A phenylalanine in a loop beside a set of strands marked the binding site on this TfoX/Sxy family protein from a Candidatus Dojkabacteria bacterium. The starting design was a helical minibinder of 63 residues.

Target: MAYNEDLVGRIRSVLSSRSGVEEKNLFGGLTFAINGNMCCSISDKTGLILRVGTEKYEEALAMPNMQPRMLGEKKMNGMVVAEPAAYASDEDLAKIVNMAADVAAALPPKEKK

Starting binder: DLKKKISKMSFDELEKFATKFIKIDEELAIEAMKYYAKKFPDRISHIERRAIYFLNGNYDYDQ

Modelled complex:
């Protein structure tokens, strides 16, 4: 495994009241989806990536220890990376994970295949 | 040729290859994953495909 198992357990706790949550282990990391819509992902390489969407993007980036998701020089609008200090407390983790989960839960469900 | 090698891989083989290759060249590894998902969609699940595009930041692809 290439991701923090304690962090995984904490994210599962935040999402435990939601229906339609799916987890997929890929590329050494773990991705969470709600009704087939990608929510957040963790790995040693990528850290904690969250889909906060375009409406809350600037709000999310203004929070301490939040960075734009970058791939090379390309900034991925609506996507942020949380540094470890951003989720030091369970309250801070819940705030950022629920921000992403609200976005994913509001989207039309994807078909399972 | 890298594309030729990728084409012969099962998804499990691609995943292991890409996981190791990410440490060498992240951008190229993600492009290889995207190439695979585009060219061989019948070899992967829909959630695996969405996850690949999510990691590449192309969530508009899943609209």
């Amino acid at each position: 495994m290439a991701y923090n198992e304690d962090l995984v357990g904490r994210i599962r706790s935040v999402l435990s009241s939601r229906s339609g949550v799916e987890e997929k282990n890929l590329f050494g990391g773990l991705t969470f989806a709600i009704n087939g819509n990608m929510c957040c992902s963790i790995s040693d390489k990528t850290g904690l990536i969250l889909r906060v969407g375009t409406e809350k993007y600037e709000e999310a980036l203004a929070m301490p220890n939040m960075q734009p998701r970058m791939l090379g020089e390309k900034k991925m609008n609506g996507m942020v990376v949380a540094e470890p200090a951003a989720y030091a407390s369970d309250e801070d983790l819940a705030k950022i994970v629920n921000m992403a989960a609200d976005v994913a839960a509001a989207l039309p469900p994807k078909e399972k295949k | 040729d890298l594309k030729k090698k990728i084409s012969k891989m099962s998804f499990d083989e691609l995943e292991k290859f890409a996981t190791k290759f990410i440490k060498i060249d992240e951008e190229l590894a993600i492009e290889a994953m995207k190439y695979y998902a585009k060219k061989f969609p019948d070899r992967i699940s829909h959630i695996e495909r969405r996850a690949i595009y999510f990691l590449n930041g192309n969530y508009d692809y899943d609209q």

That phenylalanine, the target's Phe27, was surrounded by side chains from binder helices 2, 3 and 4. Nearby, the binder's Phe54 lay against the target's strands, while helix 3 reached target Leu71. All structures and changes in binding described here came from calculation, not experiment. Each mutant was made from, and compared with, the parent sequence, meaning the best binder up to that point.

## Mutant 1

M33F+L55M was predicted to weaken binding severely. In the parent, Met33 of helix 3 touched target Phe27, and Leu55 of helix 4 made a backbone hydrogen bond to target Arg69. A rigid ring may have fitted less well than flexible methionine, but the mutant had no reliable binding pose to inspect.

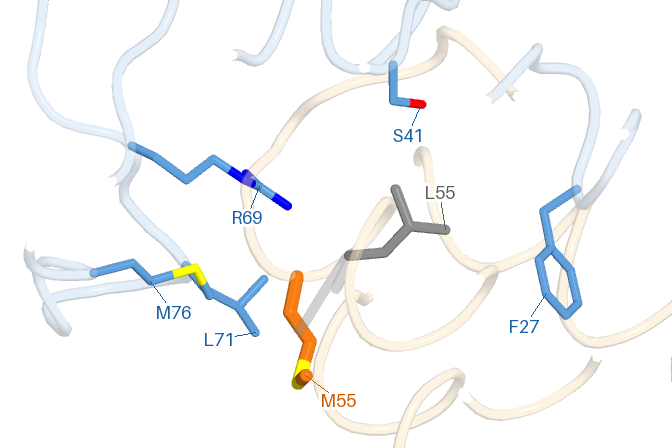
L55M overlaid on the parent's pose near target Phe27, Arg69 and Leu71, with the old side chain gray, the new one orange and target residues blue. Throughout, dashed lines are the polar contacts of just the one model drawn; the text counts only contacts that most of the models share.

## Mutant 2

The calculation strongly disfavored D1S+L14F+A51I. The binder's Asp1 and Leu14 had made no lasting target contact, and Ala51 only grazed target Leu26 and Met38. The mutant could not be placed with confidence, and these sparse contacts did not explain why.

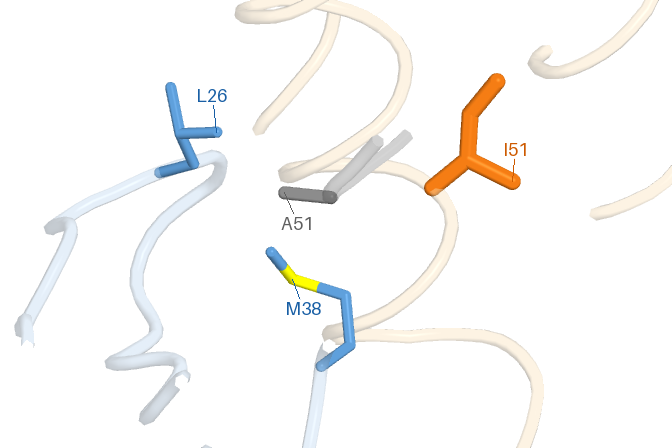
A51I overlaid on the parent's pose, beside target Leu26 and Met38.

## Mutant 3

E15A+F40M was predicted to be very harmful and gave no dependable pose. Glu15, in helix 2, had rested against target Leu26 and Phe27 and hydrogen-bonded to the Phe27 backbone, a bond alanine's side chain cannot make. The binder's Phe40 lay outside the interface, though an effect on the fold remained possible.

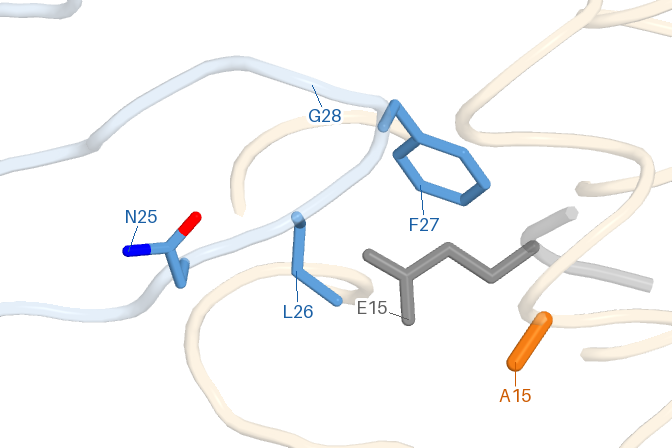
E15A overlaid on the parent's pose, near target Leu26, Phe27 and Gly28.

## Mutant 4

E48R+G57S+D62E was predicted to impair binding greatly, leaving the pose uncertain. Glu48 of helix 4 had formed a salt bridge with target Lys24, so arginine plausibly turned attraction into repulsion. Gly57 and Asp62, in the binder's tail, had only brushed target Met76 and Lys110, respectively.

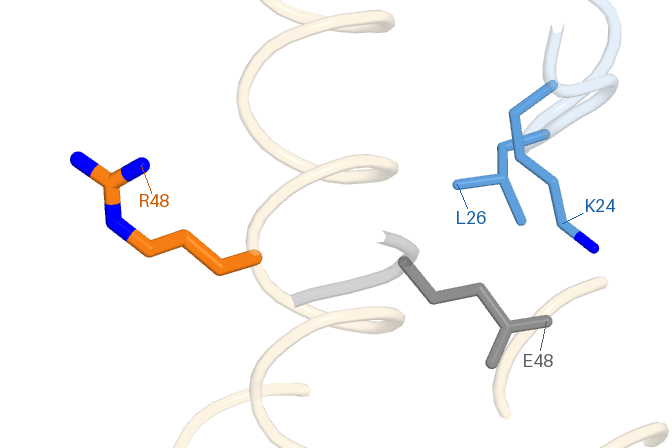
E48R overlaid on the parent's pose, beside target Lys24 and Leu26.

## Mutant 5

A large loss of binding was predicted for I30Y+A51I+Y59P. Besides enlarging Ala51, it replaced Ile30, which touched target Leu71, and Tyr59, which lay against target Arg51 and Met79 and hydrogen-bonded to the Asn77 backbone. Without a trustworthy pose, the effects could not be separated, and the starting design remained the parent.

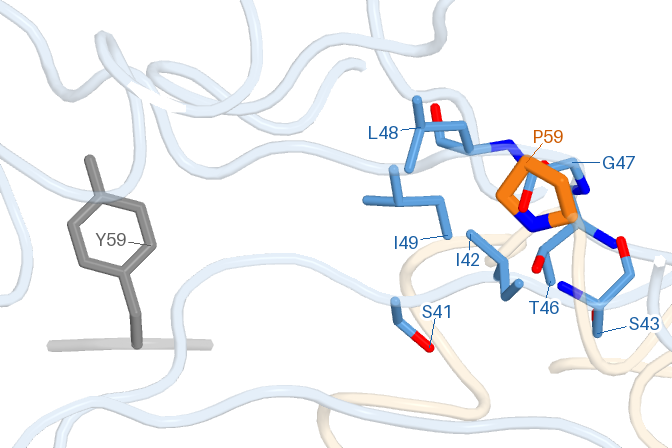
Y59P overlaid on the parent's pose, with target Ser41, Thr46 and Ile49 among the residues drawn.

## Mutant 6

D42E+S45T+N56A was predicted to strengthen binding greatly and became the parent sequence. In the loop before helix 4, Thr45 gained contact with target Lys113, while Glu42 stayed clear of the target. Ala56 lost asparagine's faint contact with target Leu71 but still skimmed Met76. Alanine may have stabilized helix 4, since the contacts alone hardly explained so large a gain.

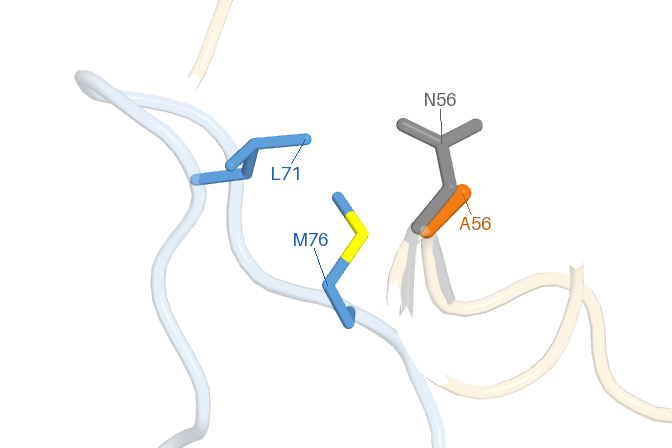
N56A beside target Leu71 and Met76.

## Mutant 7

The calculation favored I6V+I47E+Y59P, and all three mutations were carried forward. Ile47 had touched target Glu22 and Lys24, whereas Glu47 met target Lys112, a suitable partner for an acid. Pro59 kept tyrosine's contacts with target Arg51 and Met79, so the ring was dispensable here, and Val6 remained outside the interface. Elsewhere, the binder's Thr19 gained a hydrogen bond to the backbone of target Gly28.

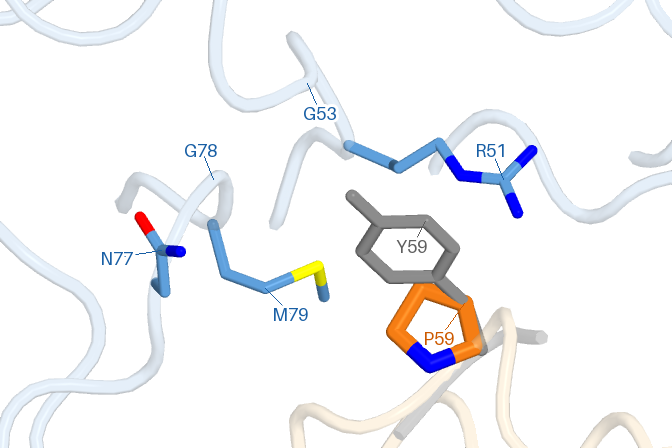
Y59P near target Arg51, Asn77 and Met79.

## Mutant 8

H46D+A51T was predicted to improve binding, making it the next parent. Thr51 rested against target Leu26, which alanine had hardly reached, and the binder's Phe54 gained contact with target Thr31. Asp46 gave up histidine's contact with target Lys113 and merely grazed Glu111, while Glu47 left target Lys112. Fuller packing beneath helix 4 may have outweighed these peripheral losses.

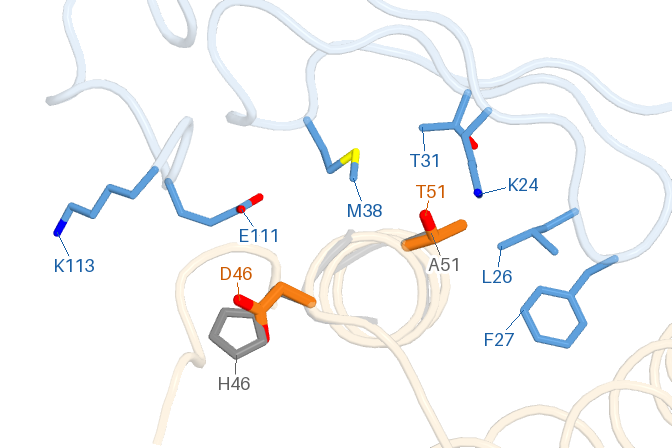
A51T and H46D, with target Leu26, Met38, Glu111 and Lys113.

## Mutant 9

L55V+D60E was predicted to weaken binding. Val55 kept the backbone bond to target Arg69 but lost leucine's contact with Phe27. Glu60, despite its unchanged charge, lost the salt bridge Asp60 had made with target Arg51. Helix 4 picked up other contacts, but helix 3 lost its hold on target Arg69 and Leu71. Side-chain length apparently mattered even where the chemistry was conserved.

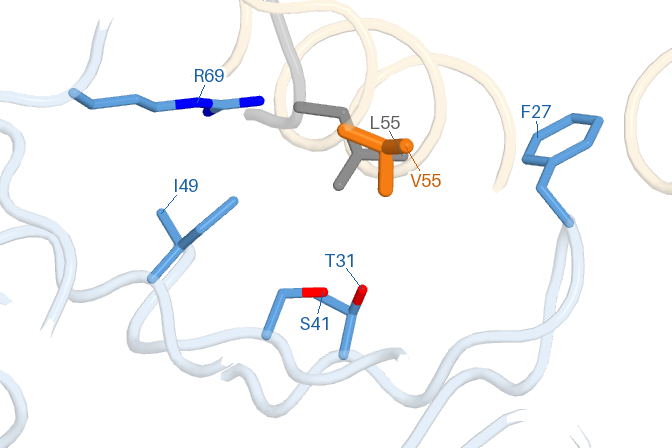
L55V near target Phe27, Ile49 and Arg69.

## Mutant 10

E15P+E26D+F54L was strongly disfavored by the calculation, and no convincing pose emerged. Proline removed Glu15's hydrogen-bonding group and probably strained helix 2. Aspartate shortened Glu26, which had paired with target Arg69. Leucine replaced the Phe54 ring, which had covered target Thr31, Met38, Cys39, Cys40, Ser41, Ile49 and Met79. Any of these could have been costly.

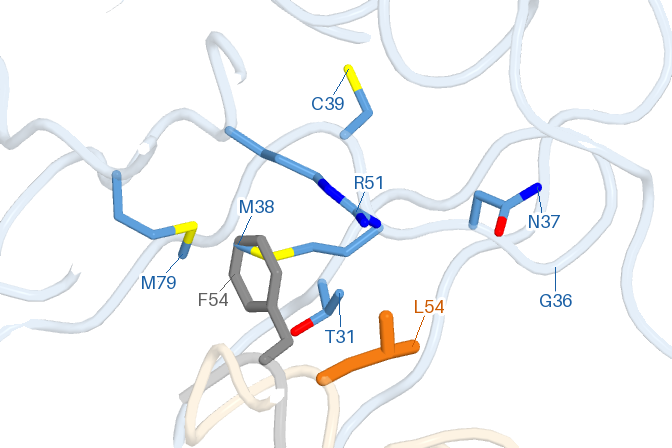
F54L near target Thr31, Met38, Cys39 and Met79.

## Mutant 11

I30M+R50F was predicted to impair binding sharply. Yet Met30 still touched target Leu71, and Phe50 still touched target Met38 and Lys110, although the binder's Glu15 slipped off target Leu26. Losing arginine's charge and hydrogen-bonding capacity may have mattered, but the contacts did not account for the size of the effect.

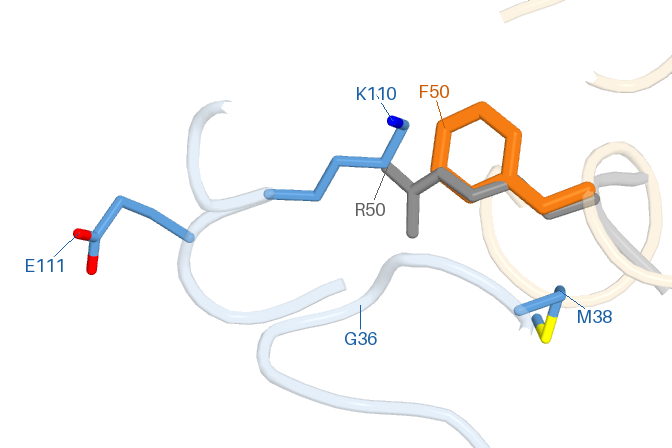
R50F near target Gly36, Met38, Lys110 and Glu111.

## Mutant 12

E15K+A18P was predicted to be highly harmful. Lys15 lost the hydrogen bond to target Phe27 and only skimmed that loop, while Pro18 lost alanine's contact with Phe27. The binder's Phe11 and Arg50 also let go of target Leu26 and Met38, respectively. Proline may have distorted helix 2, compounding the loss of the glutamate.

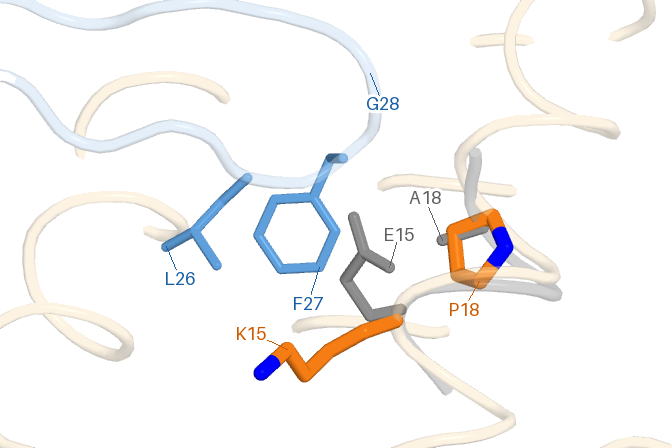
E15K and A18P beside target Leu26, Phe27 and Gly28.

## Mutant 13

The calculation weighed heavily against M33D+I52A, for which the pose was unresolved. The binder's Met33 and Ile52 had both helped enclose target Phe27. Putting a charge beside that ring while trimming another wall of its pocket probably undermined the hydrophobic fit.

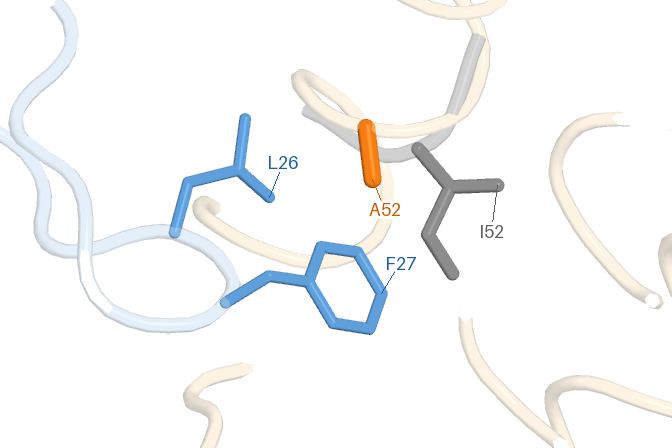
I52A overlaid on the parent's pose, beside target Leu26 and Phe27.

## Mutant 14

A32L+T51I was predicted to be helpful and became the parent sequence. Where threonine had reached only target Leu26, Ile51 also met Lys24, Thr31 and Met38. Leu32 made no lasting target contact, so better filling of this largely nonpolar patch was the likelier explanation. Ile51 had also appeared in mutants 2 and 5, suggesting that their other mutations, or the earlier background, lay behind those predicted losses.

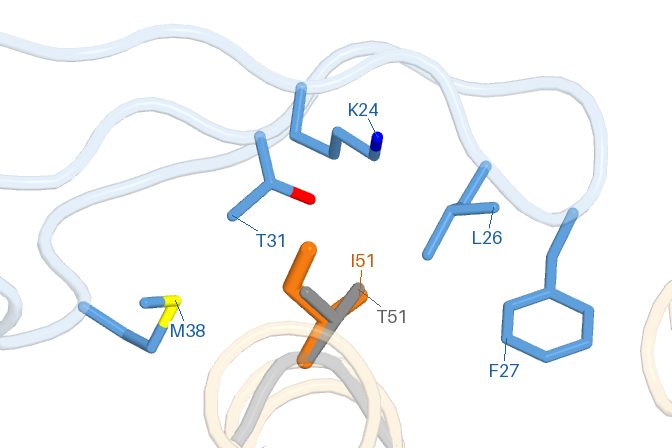
T51I among target Lys24, Leu26, Thr31 and Met38.

## Mutant 15

D1S+E15A+E47R was predicted to impair binding. Ala15 lost the hydrogen bond to target Phe27 and most of its contact with that loop. Glu47 had lain against target Lys24 in this parent, so Arg47 brought like charges together. Ser1 stayed off the target, and a new contact between Ile51 and target Phe27 evidently did not compensate.

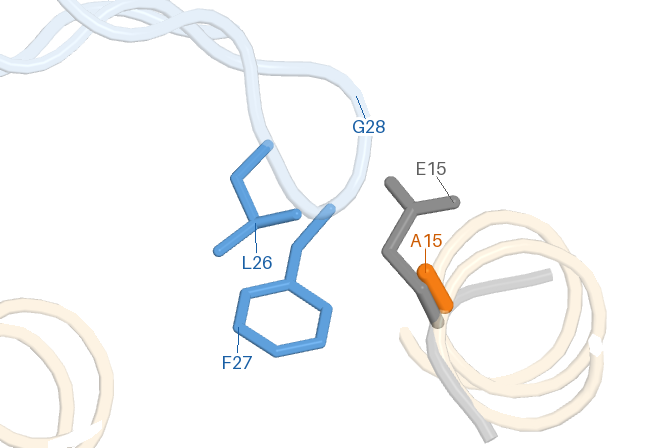
E15A beside target Leu26, Phe27 and Gly28.

## Mutant 16

Much weaker binding was predicted for E15N+L55I+A56R. Asn15 preserved the hydrogen bond to target Phe27 but not the packing against Leu26 and Phe27. Ile55 also lost contact with Phe27, and Arg56, like alanine, only grazed target Leu71 and Met76. The binder's Arg50 left target Met38, while Glu47 paired with target Lys24 but approached the like-charged Glu22. The hydrogen bond alone seemed insufficient.

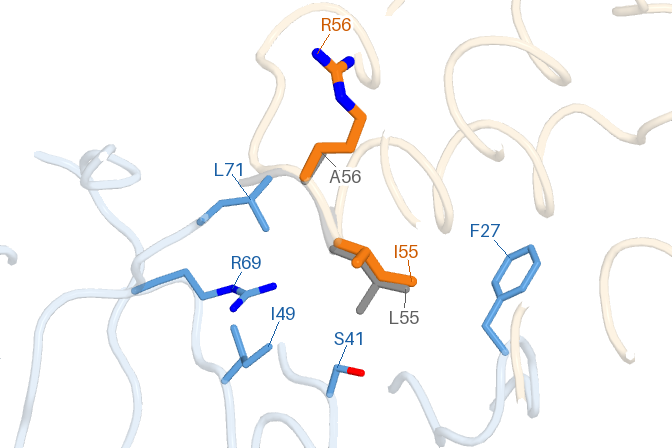
L55I and A56R near target Phe27, Arg69 and Leu71.

## Mutant 17

T19Y+L55I was predicted to weaken binding markedly. Tyr19 still touched target Phe27 but lost threonine's hydrogen bond to the Gly28 backbone. Ile55 retained leucine's contacts this time, so losing Phe27 could not be a general explanation for its poor showing. Again, the binder's Arg50 left target Met38 and Glu47 neared target Glu22, hinting that a β-branched residue at position 55 shifted helix 4.

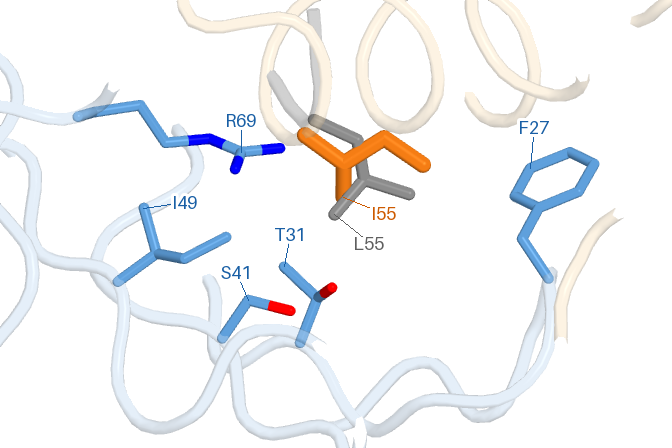
L55I near target Phe27, Ile49 and Arg69.

## Mutant 18

E26R+F54L+A56I was strongly disfavored by the calculation and yielded no credible pose. Arg26 replaced the salt-bridge partner of target Arg69 with a like charge, Leu54 removed the ring lying across the target's strands, and Ile56 added bulk near target Leu71 and Met76. Their individual costs could not be distinguished.

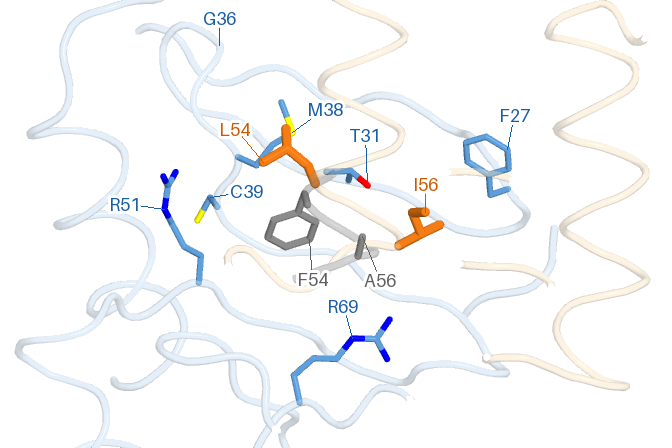
F54L and A56I overlaid on the parent's pose, near target Thr31, Met38 and Arg69.

## The final design and the target's preferences

Mutant 14 was the best design, predicted to bind far better than the start and with a confidently modelled interface. It carried I6V+A32L+D42E+S45T+H46D+I47E+A51I+N56A+Y59P.

Final binder: DLKKKVSKMSFDELEKFATKFIKIDEELAIELMKYYAKKFPERITDEERRIIYFLAGNPDYDQ

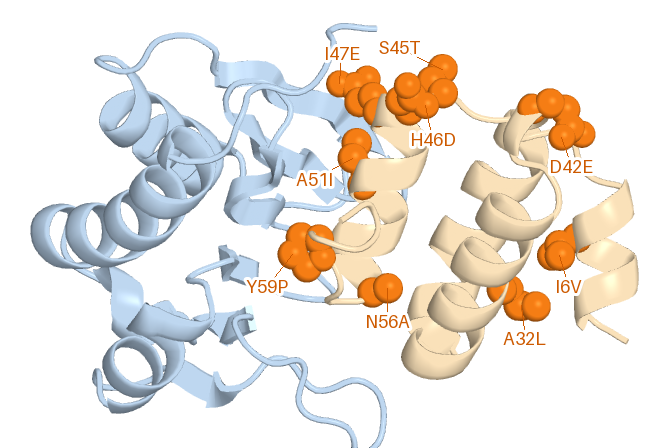
The final complex, with the target pale blue, the binder pale orange and side chains differing from the start as orange spheres.

Because mutations always came in groups, the preferences at individual positions remained inferences. The predictions favored a largely hydrophobic pocket for target Phe27, built from the binder's Phe11, Ala18, Met33, Ile52 and Leu55, with Glu15 and Thr19 hydrogen-bonding to the target loop's backbone. Against the strands, they favored an aromatic ring at binder position 54 and a larger nonpolar side chain, isoleucine, at 51.

Around the rim, the favored design placed acids against the target's basic residues: Glu26 with Arg69, Asp60 with Arg51, Asp62 with Lys110 and Glu47 beside Lys24. The binder's Ile30 covered target Leu71, and its Arg50 lay against target Met38 while hydrogen-bonding to the Gly36 backbone.

The predictions argued against positive charges facing target Lys24 or Arg69, proline within helix 2, and a charge or cavity in the pocket for Phe27. Every mutant that replaced the binder's Glu15, Phe54 or Leu55 was also disfavored, even when the replacement was chemically similar.